How can a small helical protein grip a surface that mixes greasy side chains, exposed backbone and charges of both signs? Covering the nonpolar parts is favorable, but any polar group stripped of water along the way needs a new partner. That is the problem posed by this site on a CENP-V/GFA domain-containing protein from Paremcibacter congregatus. All structures and binding effects described here are inferred by computation, and none has been measured.

Target sequence: MICQSMTKEQADLPNRMTFSITQETYSARCLCGRIELHAQGDGQNVTLCHCDWCKRSSGAAFVPWVTFAKEDFVVTKGALKLFSSGAISERGFCPDCGATLTFHFPKTVDIALGAFDDPEAFRAKKHIWTSQQLPQIEFIDGLPRSEHE

Starting minibinder, 93 residues: QNISAENVERFRQRYERLMGHPEEFSAELVRQMIATLQRMLAETSDPEEREYIELMLKVLRSMLREGEVTPPNHMGLKRMYDLLMAQVARNNQ

Predicted complex (target, then binder):
Amino acid sequence: MICQSMTKEQADLPNRMTFSITQETYSARCLCGRIELHAQGDGQNVTLCHCDWCKRSSGAAFVPWVTFAKEDFVVTKGALKLFSSGAISERGFCPDCGATLTFHFPKTVDIALGAFDDPEAFRAKKHIWTSQQLPQIEFIDGLPRSEHE
Amino acid sequence: QNISAENVERFRQRYERLMGHPEEFSAELVRQMIATLQRMLAETSDPEEREYIELMLKVLRSMLREGEVTPPNHMGLKRMYDLLMAQVARNNQ
């Protein structure tokens, strides 16, 4: 029965991979709405990154990231501007409104938590790069901490 | 062809030393890690292992060019290490 009900969402995805209706699907967007992203499945790892690169690129004290496998991610509207920020990584943003959106690695894409339409779907699991954490920002969440990645 | 257990363990030990104390950068340690990865690359015909090894080499060589661990210039090394070790484990089953 499920096989015969191929959904409109799968048919409506523009020139992208076909998403399964049996997995959770999430939408994210930039501030101006010119870029829309879709991701599927559970976020593999939700981290709060305190590294200097994340702070510089976003202008925030830290960035919460939700990690997806690259095959579970698609840009559904517009196009990301990409900036190389490491030997094997790139940062995606909206060139029109400046929104920080993605952090790309060879096998995964991180999406900024605040870009999701429903950010409360995700719970932080860990702080990373705490060696670069701003000391005036305190957390009492009890989450595991790593000085580096 | 499989990566030798000796080279996997040698790389693991050096990886843990680097990531346990990244602020104590050692060009010698990074060069030793590069040399071990090059040996591992010569030992494997698995395209996934080769891909992960080549990406780690790219990160480690970048660190040598800068002459220091500039956090976070080793960004992505852990992600590739975890993938490589998982693939090595699968190939040994």

Binder helix 3 lies against the target's Ile88, Pro106 and Lys107. Helix 4 runs past the target's aromatic residues Trp53, Phe103, Phe105 and Trp129 and its terminal Glu149. Each mutant is compared with the parent, meaning the best design so far, and every change is in the binder.

What happens when Y52H and V59P in helix 3 are combined with N73Y in helix 4?

Result: The mutant is predicted to bind much more weakly. His52 only grazes the target's Lys107, which Tyr52 rested against, and Tyr73 finds little to hold. Pro59 still meets target Ile88, but binder Leu55 loses that contact. Proline may distort the helix, though the three changes cannot be separated.

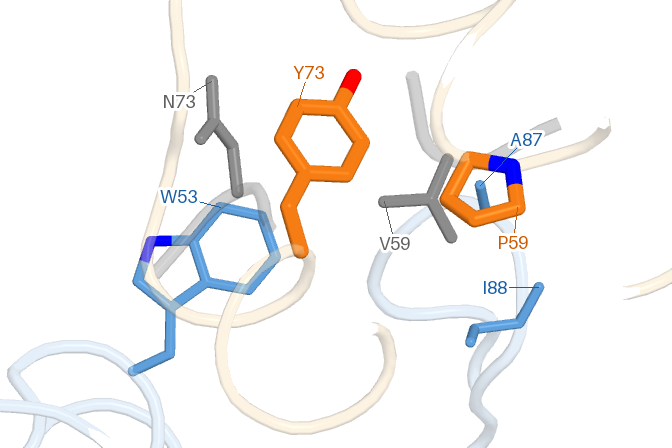
V59P and N73Y near target Trp53, Ala87 and Ile88, with old side chains in gray, new ones in orange and target residues in blue. Only one of the repeated predictions is pictured each time, with dashes for its possible hydrogen bonds; the text counts only contacts that most of the models share.

How does L77R, in helix 4, affect binding?

Result: Predicted affinity decreases. Arg77 forms a salt bridge and a backbone hydrogen bond with target Glu149, which leucine hardly reached. However, binder Leu55, His74 and Met75 lose their packing on target Ile88, Trp129 and Trp53, respectively. An exposed ion pair may be poor compensation for that nonpolar contact.

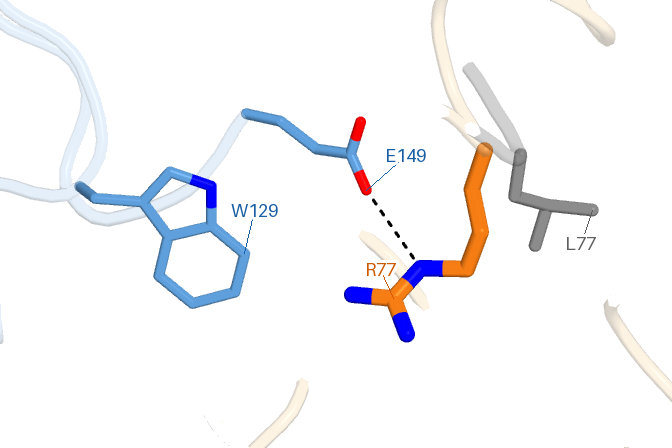
L77R with target Trp129 and Glu149.

What follows from M19Q in helix 1 together with K78I and M80Q in helix 4?

Result: Predicted affinity falls sharply, and no reliable bound arrangement emerges. In the parent, Met19 brushes target His148, Lys78 lies against Glu149 and Met80 against Pro106. Replacing methionines with polar glutamine could cost packing at the interface or within the binder, but the cause is unresolved.

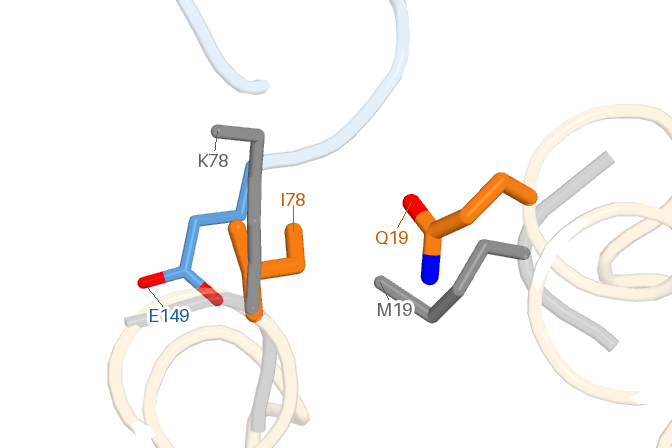
M19Q and K78I near target Glu149, with the mutant overlaid on the parent's pose.

What does R79Q do in helix 4?

Result: This mutant is predicted to bind more tightly and becomes the parent. Arg79 packed on target Phe105 and formed salt bridges with Asp110 and Glu149. Gln79 gives those up, keeps the hydrogen bond to Thr108, and lies against Lys107 while hydrogen bonding to its backbone. Binder Pro71 also gains contact with target Trp53. A shorter, neutral amide seems to suit this loop, perhaps because it costs less to remove from water.

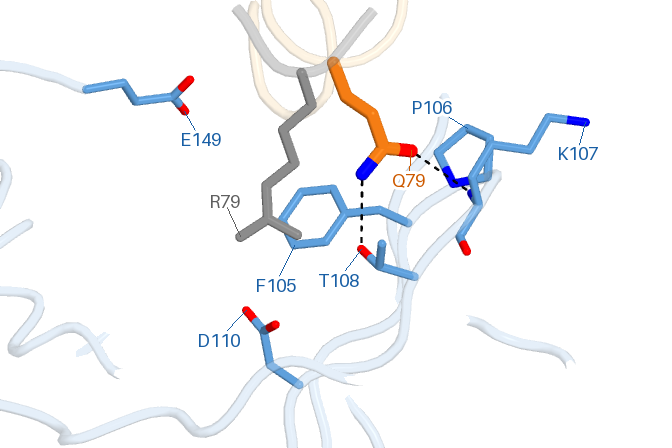
R79Q among target Phe105, Pro106, Lys107, Thr108, Asp110 and Glu149.

How does the binder respond to E51Y and V59I in helix 3, plus T70L in the loop before helix 4?

Result: It is predicted to bind far more weakly. Leu70 makes new contacts with target Asp52, Trp53 and Arg56, and Ile59 reaches Ala87 as well as Ile88. Yet Tyr51 cannot keep glutamate's salt bridge to target Lys107, and binder Leu83 also leaves that lysine. These losses may outweigh the added packing.

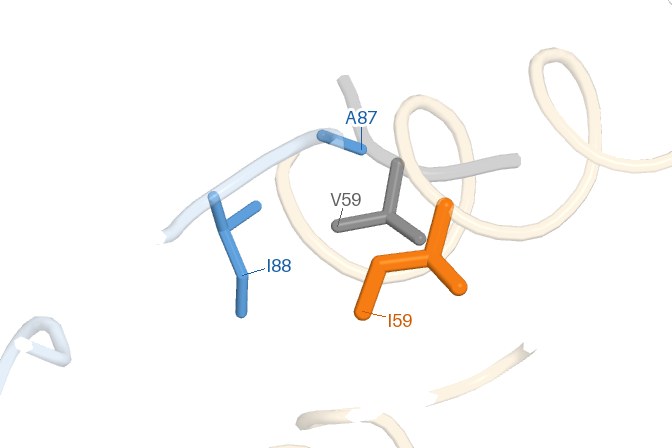
V59I beside target Ala87 and Ile88.

What is the effect of Y52T, in helix 3?

Result: Predicted affinity decreases. Tyr52 only skims target Lys107 in this parent, and Thr52 makes no lasting contact. The neighboring salt bridge from binder Glu51 to Lys107 disappears too. Tyrosine may help position that pair, or the branched threonine may unsettle the helix.

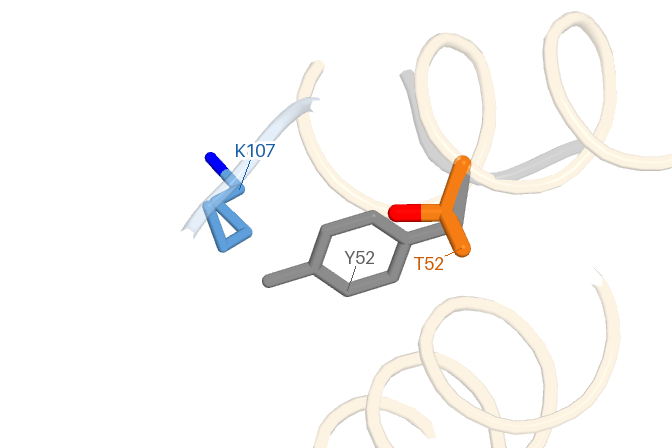
Y52T near target Lys107.

What if helix 4 receives M75F, Q79N and L83N together?

Result: A large decrease in affinity is predicted. Phe75 keeps methionine's contact with target Phe103 and reaches Cys51 and Trp129, but loses Phe105. Asn79 no longer hydrogen bonds to target Lys107 or Thr108, plausibly because it is one carbon shorter than glutamine. Asn83 gives up leucine's packing on Lys107. Any of these could contribute.

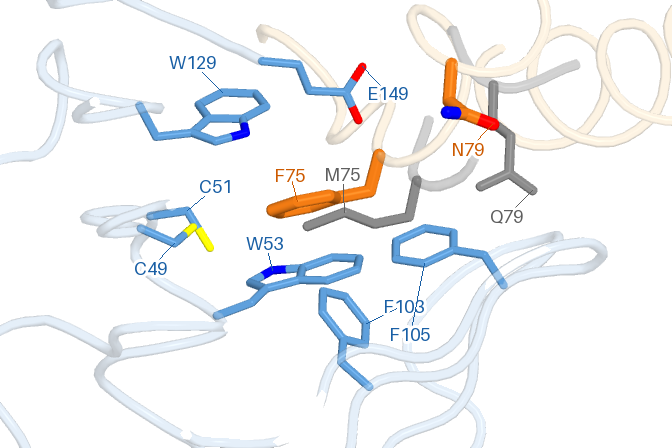
M75F and Q79N with target Cys51, Trp53, Phe103, Phe105, Trp129 and Glu149.

How does V59A in helix 3 fare alongside P71K and L83Q in helix 4?

Result: The mutant is predicted to bind more weakly. Ala59 and Gln83 retain only faint contact with target Ile88 and Lys107, where valine and leucine packed. Pro71 lay against target Trp53, whereas Lys71 extends toward Cys49, Cys51, Cys54 and Trp129. All three changes reduce nonpolar character, which may explain their joint effect.

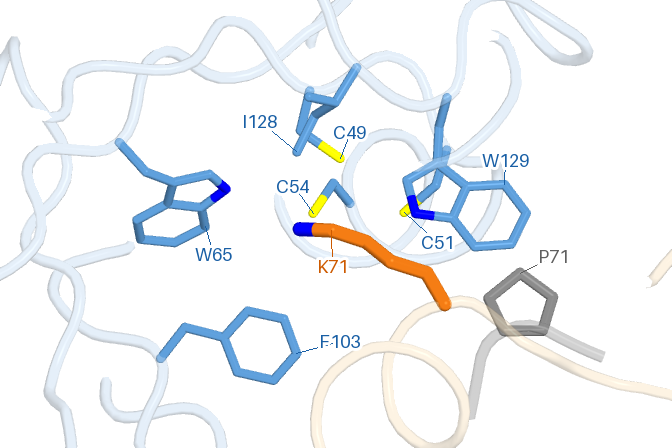
P71K near target Cys49, Cys51, Cys54 and Trp129.

What comes of E51K in helix 3 with K78R and Q79F in helix 4?

Result: Predicted affinity drops steeply, and the complex cannot be modelled with confidence. Lys51 would put a positive charge where glutamate paired with target Lys107. Phe79 cannot make glutamine's side-chain hydrogen bonds, while Arg78 preserves the charge near target Glu149. The first two are plausible causes, though neither is isolated here.

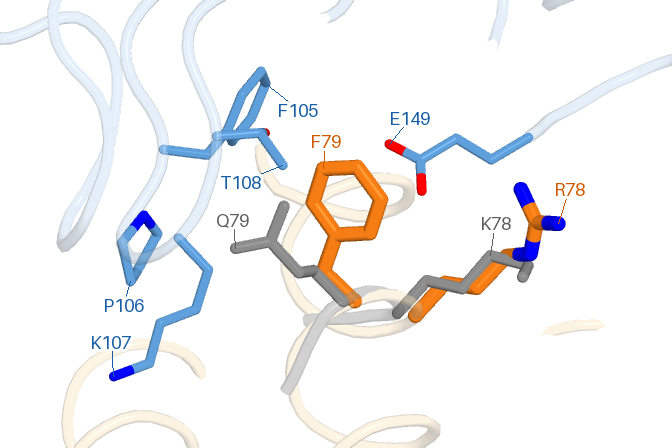
Q79F and K78R near target Phe105, Lys107, Thr108 and Glu149, overlaid on the parent's pose.

What happens with Y52L and L55Y in helix 3 and L83R in helix 4?

Result: This combination is predicted to bind much more weakly, with no dependable pose. Tyr55 might crowd target Ile88 and Pro106, where leucine fits. Arg83 might repel target Lys107, and Leu52 removes the ring beside that lysine. Without a trustworthy structure, these remain conjectures.

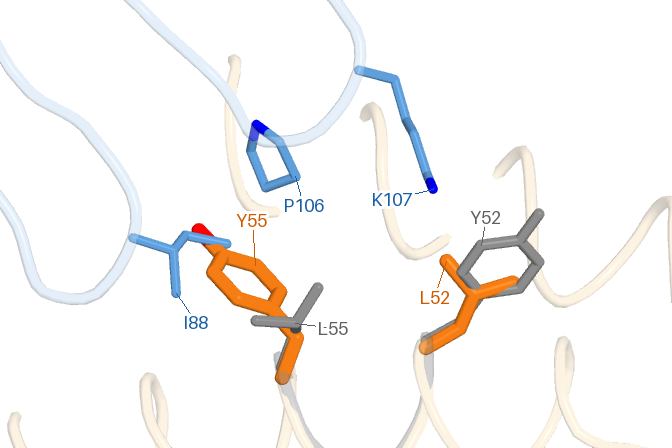
L55Y and Y52L near target Ile88, Pro106 and Lys107, overlaid on the parent's pose.

What does E51G do on its own?

Result: Predicted affinity decreases greatly. The salt bridge to target Lys107 vanishes, and binder Pro71 loses contact with Trp53. Glycine may also loosen helix 3, but the loss of the acid is shared with the tyrosine and lysine mutants, suggesting that the charge pair matters.

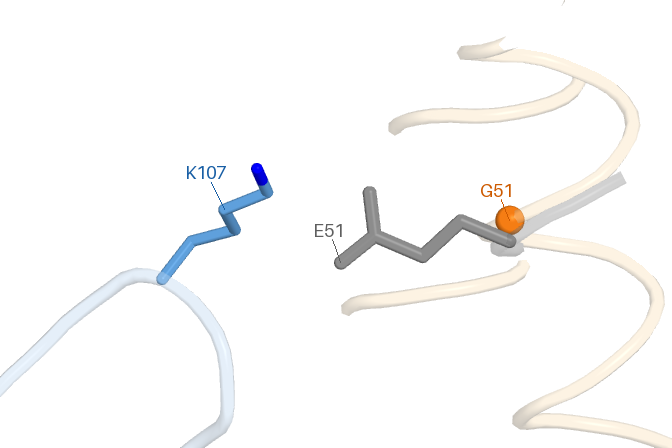
E51G beside target Lys107.

How does the single change L55F play out?

Result: The binder is predicted to bind far more weakly. Phe55 touches target Ile88 and Pro106 just as leucine did, and binder Met75 even gains contacts with Cys51 and Trp129, so the contacts do not explain the outcome. A rigid ring may simply fit this spot less well.

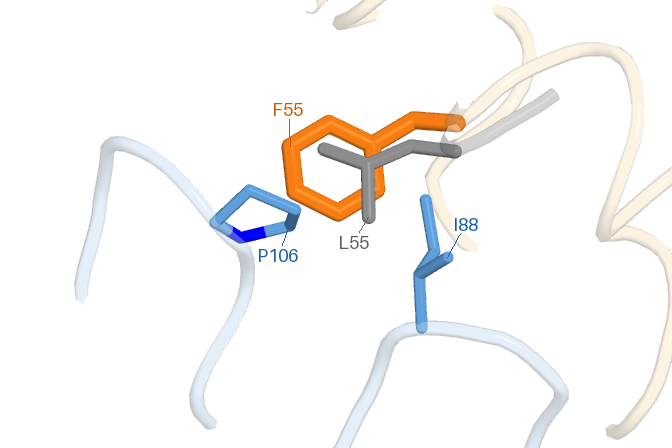
L55F against target Ile88 and Pro106.

What is the outcome of Q32E in helix 2 with N73D and D82N in helix 4?

Result: Predicted affinity increases greatly, and all three changes pass into the new parent. Asn73 had no steady partner, but Asp73 sits against target Gly86 and hydrogen bonds to the backbone of Ala87. A carboxylate is a good acceptor for an exposed backbone NH. Nearby, binder Thr70 gains contact with target Trp53, Pro72 with Phe103, and His74 hydrogen bonds to Glu149. Positions 32 and 82 stay off the interface, making Asp73 the likeliest contributor, although it is not tested alone.

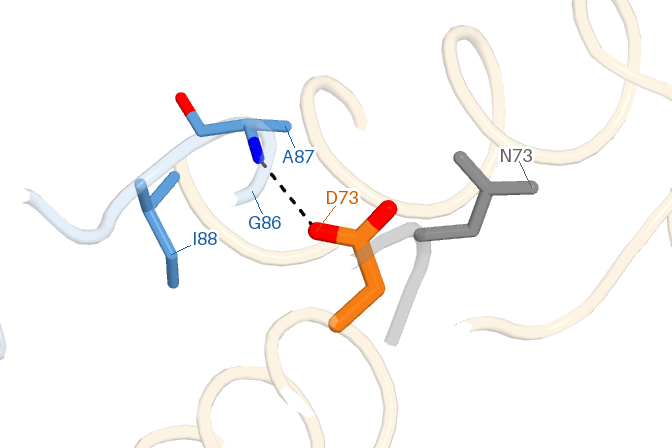
N73D beside target Gly86, Ala87 and Ile88.

What does reversing a charge in helix 4 with K78E do?

Result: Predicted affinity is essentially unchanged, and the parent stays. Lys78 hydrogen bonded to the backbone of target Glu149. Glu78 loses that bond and brings like charges together, yet still packs there, while binder His74 gains contact with His148. Water may screen the repulsion at this end of the target chain.

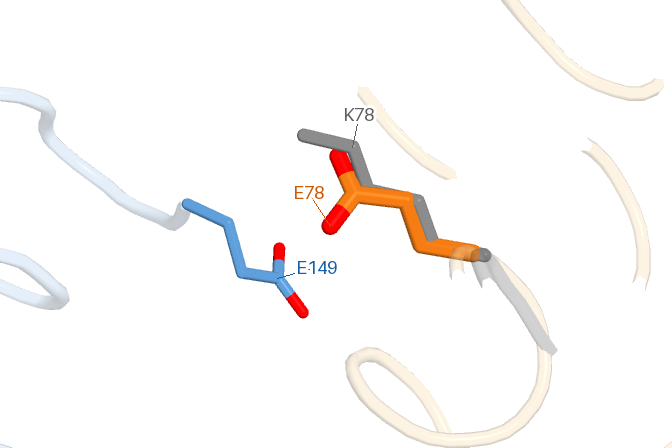
K78E next to target Glu149.

What results from E51Q in helix 3 with D73S and Q79R in helix 4?

Result: The mutant is predicted to bind much more weakly, and its pose shifts. Gln51 loses the salt bridge to target Lys107, and Ser73 loses the bond to Ala87. Arg79 regains its salt bridges with Asp110 and Glu149 but gives up the Lys107 backbone. Binder residues 70 to 72 also lose packing on target Trp53 and Phe103. The outcome agrees with the earlier mutants, without showing which change costs most.

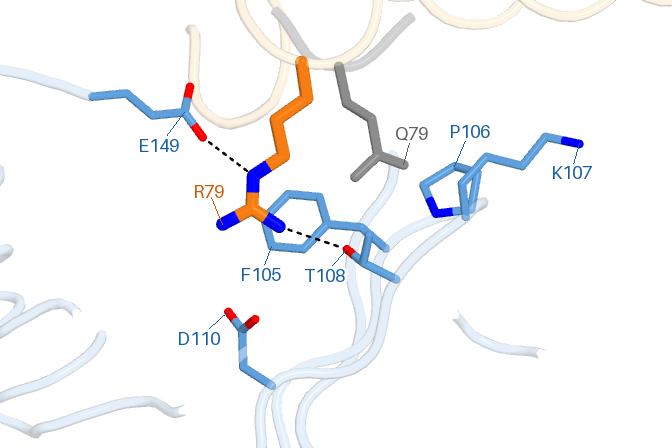
Q79R among target Phe105, Lys107, Thr108, Asp110 and Glu149.

The best design overall carries Q32E, N73D, R79Q and D82N. It is predicted to bind much more tightly than the starting binder, with a confidently modelled interface.

Final sequence: QNISAENVERFRQRYERLMGHPEEFSAELVREMIATLQRMLAETSDPEEREYIELMLKVLRSMLREGEVTPPDHMGLKQMYNLLMAQVARNNQ

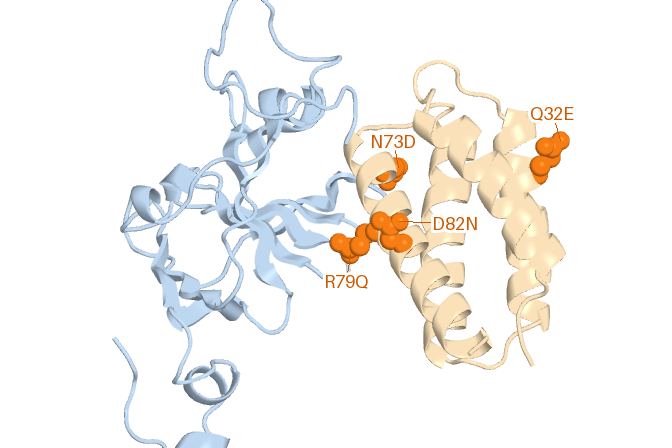
The final complex, with the target in pale blue, the binder in pale orange and side chains that differ from the start as orange spheres.

For this target, the predictions favor nonpolar packing framed by well-placed polar groups. Binder Pro71, Pro72 and Met75 cover the aromatic patch of Trp53, Phe103, Phe105 and Trp129. Leu55 and Val59 meet target Ile88, Met80 meets Pro106, and Leu83 lies along Lys107. Of these, only the preference for leucine at 55 rests on a single change.

The favored polar groups are an acid at 51 facing target Lys107, with Tyr52 beside it, and glutamine at 79 reaching Thr108 and the Lys107 backbone. Aspartate at 73, bonded to the Ala87 backbone, is probably valuable too, while position 78 tolerates either charge. The predictions argue against removing the acid at 51, placing an aromatic ring at 55 or threonine at 52, and using arginine at 77 or 79, even though it forms salt bridges with target Glu149.